Residue replacements in a nanobody against an FGGY carbohydrate kinase domain

Our target is a carbohydrate kinase FGGY N-terminal domain-containing protein from the FCB group: MRYALGIDLGTGSTKAVLIDESGDLIGRGQAEYPLYKPHLGWVEQDPEDWWRGLCESARQAIADIDPAQVACVGLSGQINGAVFVDRAGQPLQRVPIWLDHRSQAECNWAEQRAGDLLRERTLMRLGPVNTLAKVLWVKDHATDVYKQSRWMLLPKDWLRYRLTGQIAAEVSDASTTAAFDLHERQWSGEILEALEVNTELFQWSEP

The starting binder is this nanobody, numbered sequentially along its chain: EVQLVESGGGLVQAGGSLRLSCVASGITLSGRMMAWYRQPPGNERDWVATIQDDYTAYADSVKGRFTVSRDNAKNTLYLQMNSLEPEDTATYYCWDLNSGIWGQGTLVTVSS

Computed backbone of the complex, before any changes:
């Protein structure tokens, strides 16, 4: 019997489901983690809590089978967070997640500087919910983190890196960041340059 | 195949209410990160609200007036819009952020 393991990185918990070849639910797991709100409008999570949640929920879901029978693992879940990592892939701070709205001033600045370009390339107005807004905030307000960072990863992509050793983005996740060119299907150097963002943070290898 | 179908749009007078629905097929909405966007005539798509699990966030322009919710048994995402203003006039889209799939949109017109 071959199984598929699906893992959903939720906001309050990670959930895992194990299904067989017929699509029947064979096992499930869940692990919760907190939100940190150190200031008004700030919402952060610890990416190590996400990793622990993945491991615990997966272990629960596969408890009654031979792990070697798991043929594939799929990841889904929260988007728009910004995980700043060093060259070893280690997170440098807690992650501002999609609920975090600290970056409105940075969005206003970006609109004045590059609003037409952002809309043309991304089809949306930049807001605090978007990953790029968090990058701009870190650039201006957490300069030691910004300078030490080798990459900025999305939450699911950091978990994928922990699982595989590979750094890559999915097109659907990247499109929500407000930094991805939908026509060229790559990170927009023009947007990043216009907003004075270090483009190397987005130099992810292809899978 | 993932499909998202919005409904519930229409003409409403300022101060009125509408409830939009987005019915999903090909996926189960439970646990997914879902959003509402709106596109005013001649403008870009603006974020309205996002939901994952029991957590929600709203654009400042709609906070306190709009409520996003889901009914997992009906596989349906909702947007309850109260105290509508003429500037709320737009085509409203639901979006499954995890798959990148958008609905076709439903038009809301708020008359003064």
């Amino acid at each position: 019997m071959r199984y598929a393991l699906g893992i959903d990185l939720g906001t309050g918990s990670t959930k895992a489901v194990l299904i067989d070849e017929s699509g029947d639910l064979i096992g499930r797991g869940q692990a919760e983690y907190p939100l940190y709100k150190p200031h008004l409008g700030w919402v952060e999570q610890d990416p190590e809590d996400w990793w622990r949640g993945l491991c615990e929920s997966a272990r629960q879901a596969i408890a009654d089978i031979d792990p070697a029978q798991v043929a594939c693992v799929g990841l889904s879940g929260q988007i728009n967070g910004a995980v700043f990592v060093d060259r070893a892939g280690q997170p440098l701070q807690r992650v501002p997640i999609w609920l975090d709205h600290r970056s409105q001033a940075e969005c206003n600045w970006a609109e004045q500087r590059a609003g037409d370009l952002l809309r043309e390339r991304t089809l949306m107005r930049l807001g605090p919910v978007n990953t790029l807004a968090k990058v701009l905030w870190v650039k201006d307000h957490a300069t030691d983190v910004y300078k030490q960072s080798r990459w900025m990863l999305l939450p699911k992509d950091w978990l994928r890196y922990r699982l595989t050793g590979q750094i890559a983005a999915e097109v659907s996740d990247a499109s929500t960041t407000a930094a991805f060119d939908l026509h060229e299907r790559q990170w927009s150097g023009e947007i990043l340059e216009a907003l004075e963002v270090n483009t190397e943070l987005f130099q992810w290898s292809e899978p | 195949e993932v499909q998202l179908v919005e409904s519930g749009g229409g003409l409403v007078q300022a101060g009125g209410s509408l409830r939009l629905s987005c019915v999903a097929s090909g996926i189960t909405l439970s646990g997914r990160m879902m959003a509402w966007y709106r596109q005013p005539p001649g403008n870009e798509r603006d974020w309205v609200a996002t939901i994952q699990d029991d957590y929600t966030a709203y654009a400042d322009s709609v906070k306190g007036r709009f409520t996003v919710s889901r009914d997992n048994a009906k596989n349906t995402l909702y947007l309850q819009m109260n105290s509508l203003e003429p500037e709320d006039t737009a085509t409203y889209y639901c979006w499954d952020l995890n798959s990148g799939i958008w609905g076709q949109g439903t038009l809301v017109t708020v008359s003064s």

Every structure here is modelled, and every binding outcome is a prediction drawn from those models, with nothing measured.

Introducing Thr50Asp into the binder is predicted to lower its affinity sharply. Thr50, in CDR2, rests against the target's Trp98, and with aspartate there the model finds no reliable way to seat the binder. A likely reason is the cost of burying a negative charge against an aromatic ring.

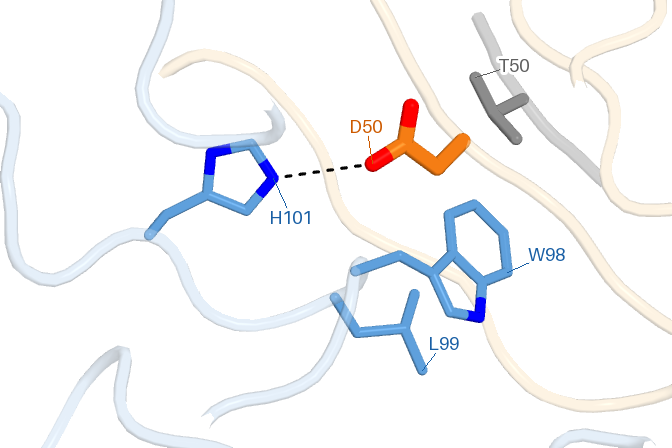
Thr50Asp is shown with the old side chain in gray, the new one in orange, and the target's Trp98, Leu99 and His101 in blue. Dashes in these pictures mark polar contacts in a single prediction; the text counts only contacts that most of the models share.

Following Ile51Met/Asp53Leu/Trp95Gln, the binder is expected to hold the target less tightly than the starting design does. In CDR2, position 51 loses a glancing contact with the target's Trp98, while position 53 gives up a salt bridge to Lys15 and a hydrogen bond to the Thr11 backbone. In CDR3, glutamine fails to replace the tryptophan's packing against the target's Met124 and Thr176. We cannot tell which loss matters most.

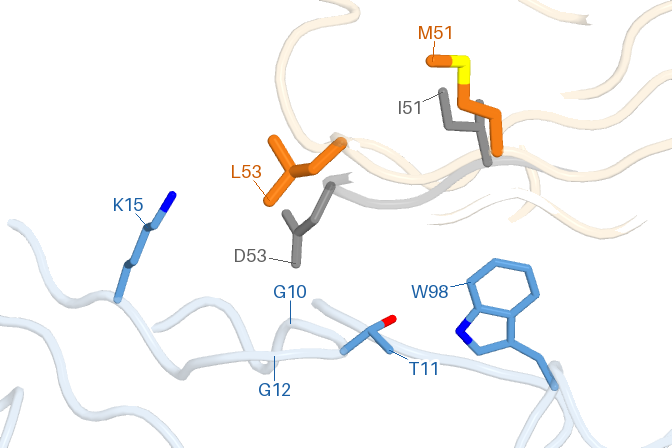
Asp53Leu and Ile51Met appear with the target's Thr11, Lys15 and Trp98.

For the Tyr55Leu variant, we'd expect weaker binding than for the starting design. This CDR2 tyrosine lies across the target's Thr11, Gly12, Leu35, Trp98 and Leu99. Leucine is hydrophobic too, but misses Gly12 and Leu35, which suggests that the reach of the ring matters.

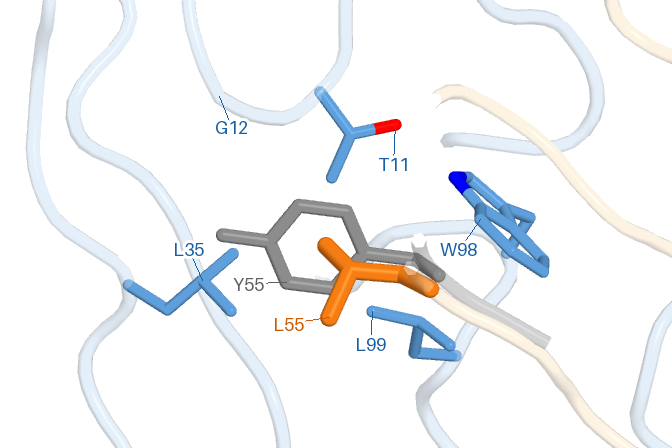
Tyr55Leu is drawn among the target's Thr11, Gly12, Leu35, Trp98 and Leu99.

In the Gly31Arg/Thr50Val/Leu97Met variant, predicted recognition of the target improves. In CDR1, Gly31 only grazes the target's Asp8, whereas arginine forms a salt bridge with it and a hydrogen bond to the Ser13 backbone. It also sits near the target's like-charged Lys15, which loses its salt bridge to the binder's Asp53.

Val50 offers the target's Trp98 a wholly nonpolar surface, and Met97 in CDR3 keeps leucine's contact with the target's Thr176 while also reaching Ile79. Any of the three might contribute, and all go forward in the best design so far.

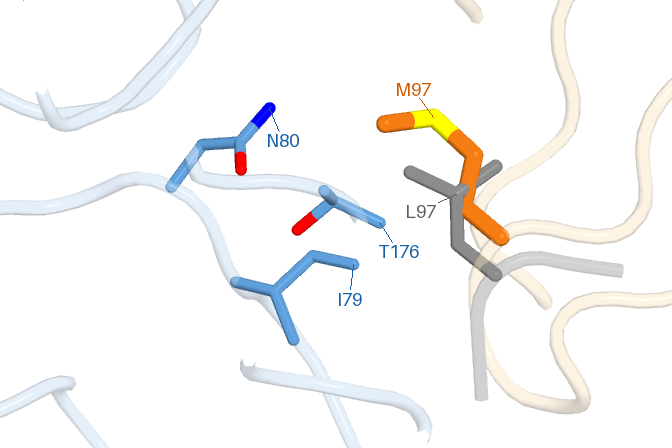
Leu97Met is shown beside the target's Ile79, Asn80 and Thr176.

Trp95Arg probably impairs binding, according to the model. The tryptophan lies against the target's Met124 and Thr176, while arginine merely brushes them and Ser175. A flexible, charged chain seems a poor substitute for a broad ring on this patch, so Trp95 stays.

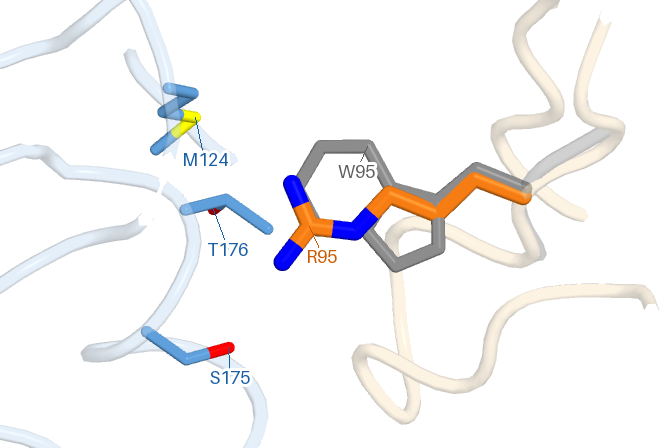
Trp95Arg appears with the target's Met124, Ser175 and Thr176.

For the Ser99Arg variant, predicted affinity stays about level with the best design so far. Either side chain at this CDR3 position only skims the target's Ser172. The binder's Glu44 loses its salt bridge to the target's Arg119, with no evident net cost, and serine is retained.

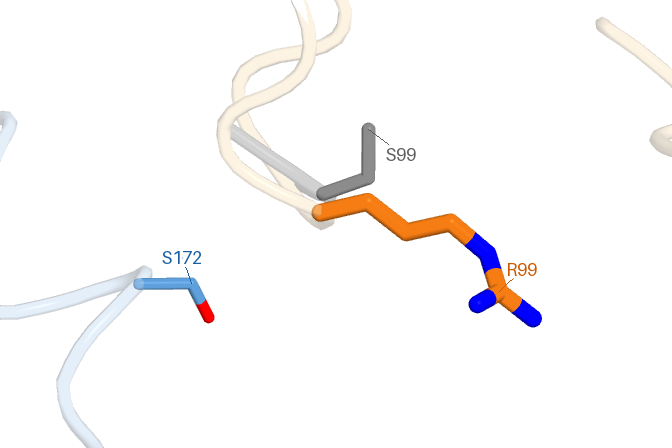
Ser99Arg is drawn next to the target's Ser172.

Introducing Tyr55Arg into the binder lowers its computed affinity. Arginine is long enough to keep most of the tyrosine's partners on the target, including Leu35, but it misses Gly12. Length alone apparently does not replace a flat ring, and a charge may be unwelcome among these nonpolar neighbours.

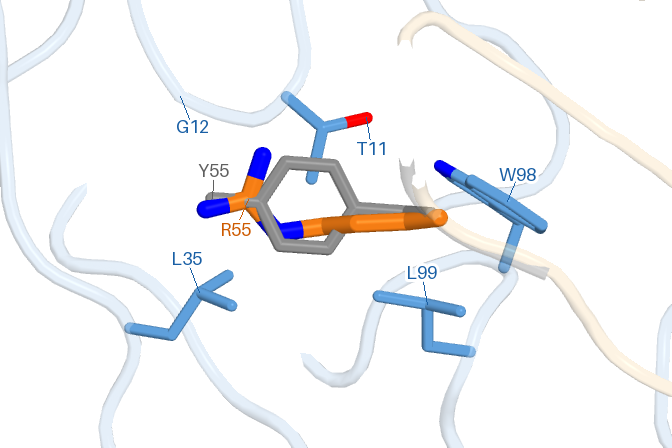
Tyr55Arg is shown with the target's Thr11, Gly12, Leu35, Trp98 and Leu99.

Following Tyr55Asp, the binder is predicted to bind far less tightly. No dependable bound arrangement emerges, so there are no new contacts to inspect. Presumably a short, charged side chain cannot cover the target's Leu35, Trp98 and Leu99 as tyrosine does.

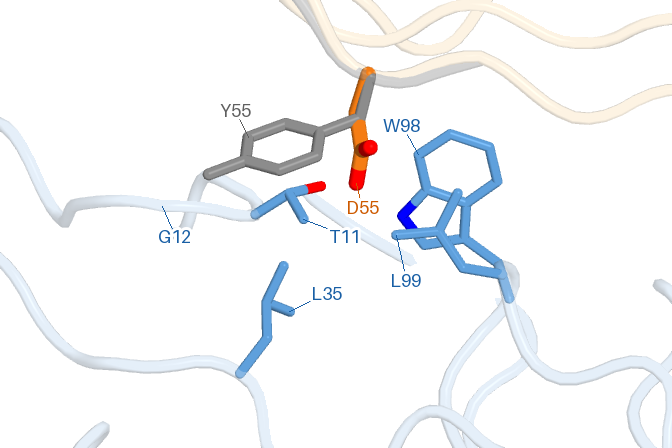
Tyr55Asp, laid onto the earlier design's pose, is shown near the target's Leu35, Trp98 and Leu99.

For the Ala57His variant, we'd expect stronger binding than for the best design so far. Alanine at this CDR2 position touches only the target's Trp98. Histidine extends that packing to Leu99 and His101, and forms hydrogen bonds with the Trp98 backbone and with His101. A ring that carries polar nitrogens seems well matched to this mixed loop, and His57 is carried forward.

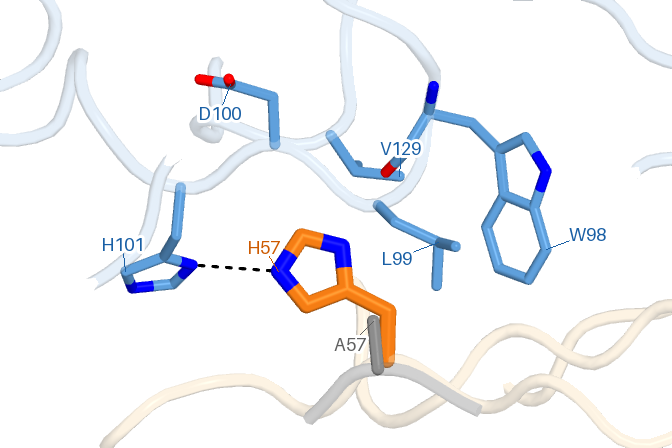
Ala57His appears beside the target's Trp98, Leu99, His101 and Val129.

In the Tyr58Thr variant, modelled recognition is poorer than in the best design so far. The CDR2 tyrosine makes only faint contact with the target's His101, and threonine makes no lasting contact, while the binder's Gln52 and Asp53 actually gain interactions. The contacts do not readily explain this result, and Tyr58 stays.

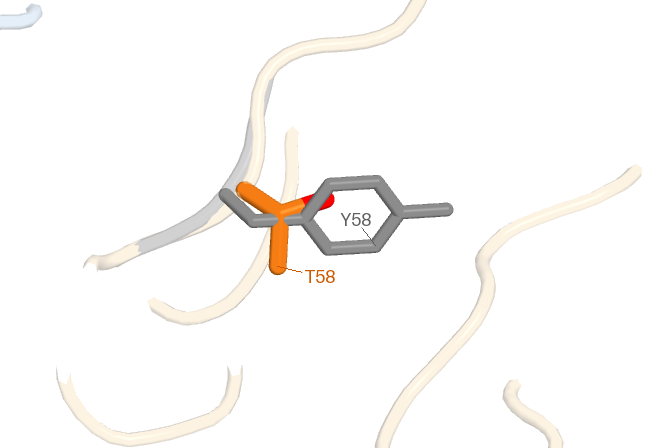
Tyr58Thr is shown with no target residue close enough to draw.

Arg31Pro/Tyr58Ile/Asn98Thr is predicted to impair binding severely. Proline gives up arginine's salt bridge to the target's Asp8 and its hydrogen bonds to the Asp8 and Ser13 backbones. Position 58 loses its light touch on the target's His101. In CDR3, Thr98 keeps a main-chain hydrogen bond to the target's Ser172 but loses asparagine's bond to Gly77. The missing polar interactions are a plausible cause, though this round isolates none of them.

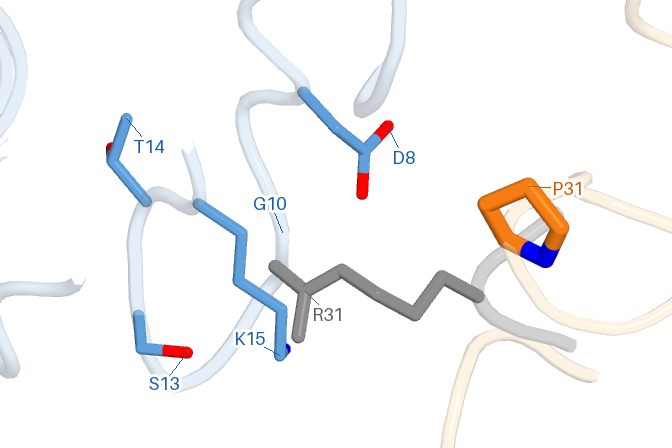
Arg31Pro is drawn with the target's Asp8, Ser13 and Lys15.

For the Tyr55Gln variant, computed affinity falls steeply relative to the best design so far. Like leucine, glutamine keeps the target's Thr11, Trp98 and Leu99 and misses Gly12 and Leu35. Its polar amide may suit the patch less well, and the binder's His57 also loses its hydrogen bond to the target's Trp98 backbone.

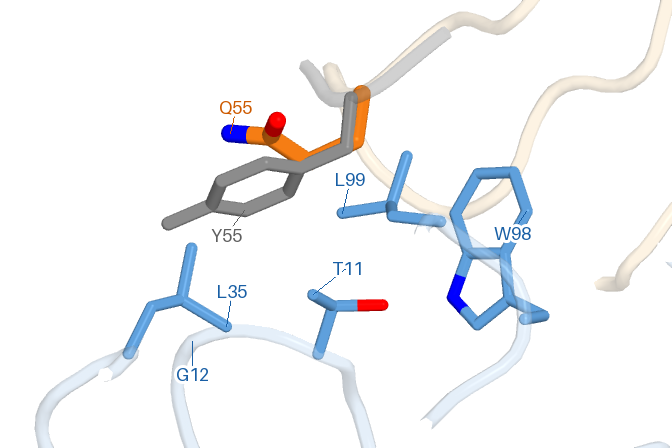
Tyr55Gln appears among the target's Thr11, Gly12, Leu35, Trp98 and Leu99.

Introducing Val50Thr/Tyr55Gly/Tyr58Phe greatly lowers predicted affinity, and the binder can no longer be placed with confidence. Glycine removes the ring that spans the target's Leu35, Trp98 and Leu99. Earlier rounds make that the natural suspect, but we cannot separate it from the hydroxyl gained at position 50 or the one lost at 58.

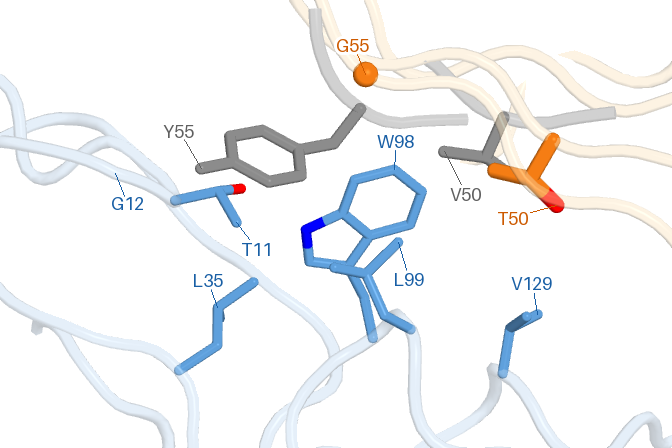
Tyr55Gly and Val50Thr are shown with the target's Thr11, Leu35, Trp98, Leu99 and Val129.

Following Val50Thr/His57Ala/Met97Leu, the binder is expected to bind much less tightly. All three replacements restore starting residues. Thr50 still meets the target's Trp98, and Leu97 still meets its Ile79 and Thr176. The clearest loss is at position 57, where alanine lacks histidine's hydrogen bonds and wider packing. That agrees with the earlier round on Ala57His, although the other two may contribute.

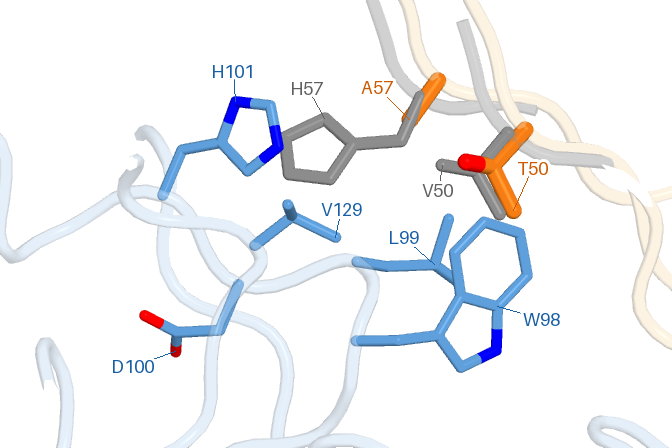
His57Ala and Val50Thr are drawn beside the target's Trp98, Leu99, His101 and Val129.

For the Met97Thr variant, we'd expect far weaker binding than for the best design so far. Methionine spans the target's Ile79 and Thr176, and with threonine the model yields no convincing complex. Since leucine can also pack here, the site seems to prefer a longer nonpolar side chain to a short polar one.

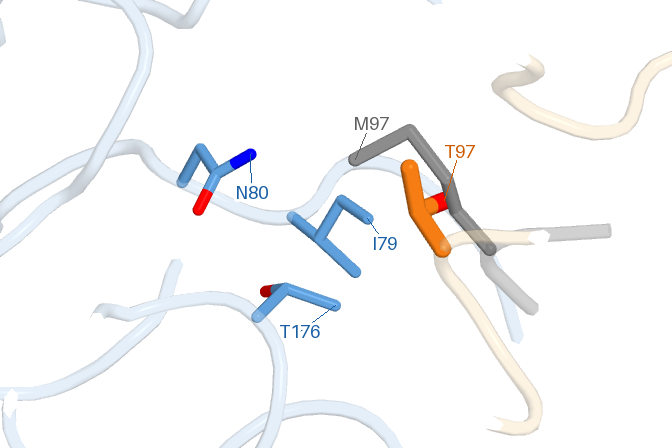
Met97Thr appears with the target's Ile79, Asn80 and Thr176.

In the Met33Phe variant, predicted recognition improves over the best design so far. This CDR1 methionine sits against the target's Gln78, Ile79 and Trp98. Phenylalanine keeps those partners and adds Gly77, suggesting that a rigid ring fills the space more fully. The binder's Arg31 also gains a hydrogen bond to the target's Ser13, and Phe33 is kept.

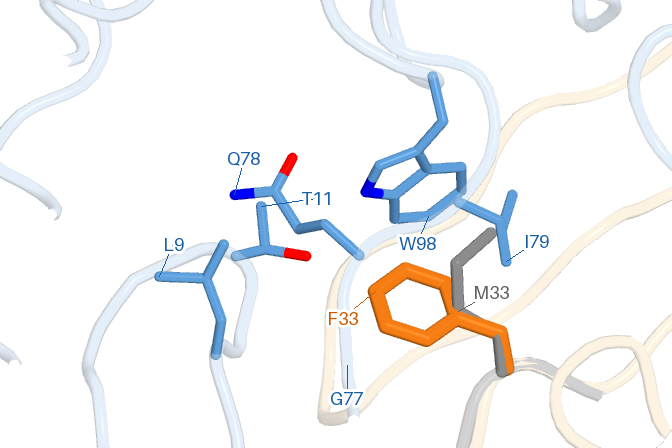
Met33Phe is shown among the target's Gly77, Gln78, Ile79 and Trp98.

Phe33Leu is expected to impair binding greatly. Leucine still reaches the target's Ile79 and Trp98 but loses Gly77 and Gln78, and some contacts elsewhere disappear too. Being hydrophobic is apparently not enough here, as methionine and phenylalanine both reach farther.

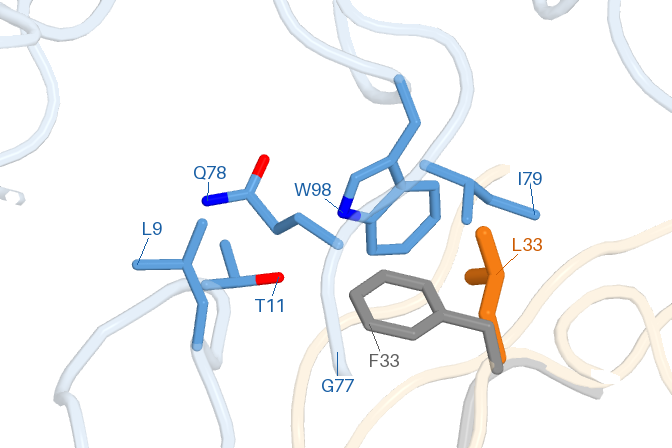
Phe33Leu is drawn with the target's Gly77, Gln78, Ile79 and Trp98.

The best design overall carries Gly31Arg/Met33Phe/Thr50Val/Ala57His/Leu97Met and is predicted to bind far better than the starting nanobody: EVQLVESGGGLVQAGGSLRLSCVASGITLSRRFMAWYRQPPGNERDWVAVIQDDYTHYADSVKGRFTVSRDNAKNTLYLQMNSLEPEDTATYYCWDMNSGIWGQGTLVTVSS

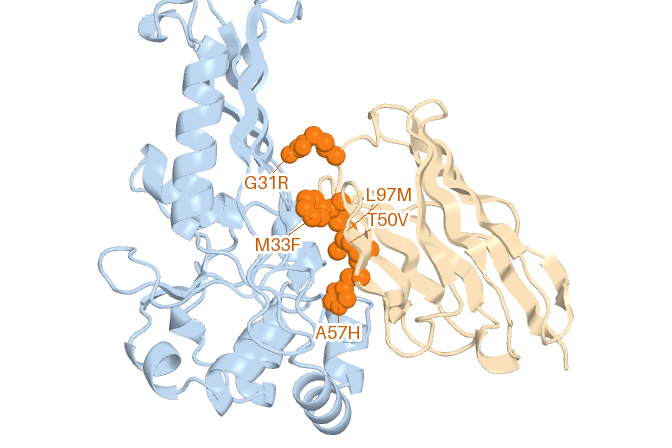
The final complex shows the target in pale blue and the binder in pale orange, with side chains that differ from the start as orange spheres.

So what does this target want? The predictions favor surrounding its Trp98 with rings from the binder: phenylalanine at 33, tyrosine at 55 and a hydrogen-bonding histidine at 57, with a small uncharged residue at 50. They also favor tryptophan at 95 against the target's Met124 and Thr176, and a long nonpolar side chain at 97 against its Ile79 and Thr176.

Polar contacts complete the modelled interface. The binder's Arg31 pairs with the target's Asp8, and Asn98 bonds to the target's Gly77 backbone, though neither was tested alone. In the unchanged framework, Glu44 and Asp46 form salt bridges with the target's Arg125.

The predictions argue against aspartate at 50, against giving up the rings at 33, 55 and 95, and against a short polar residue at 97. They also favor keeping Tyr58, a reminder that a residue can matter while making little contact with the target.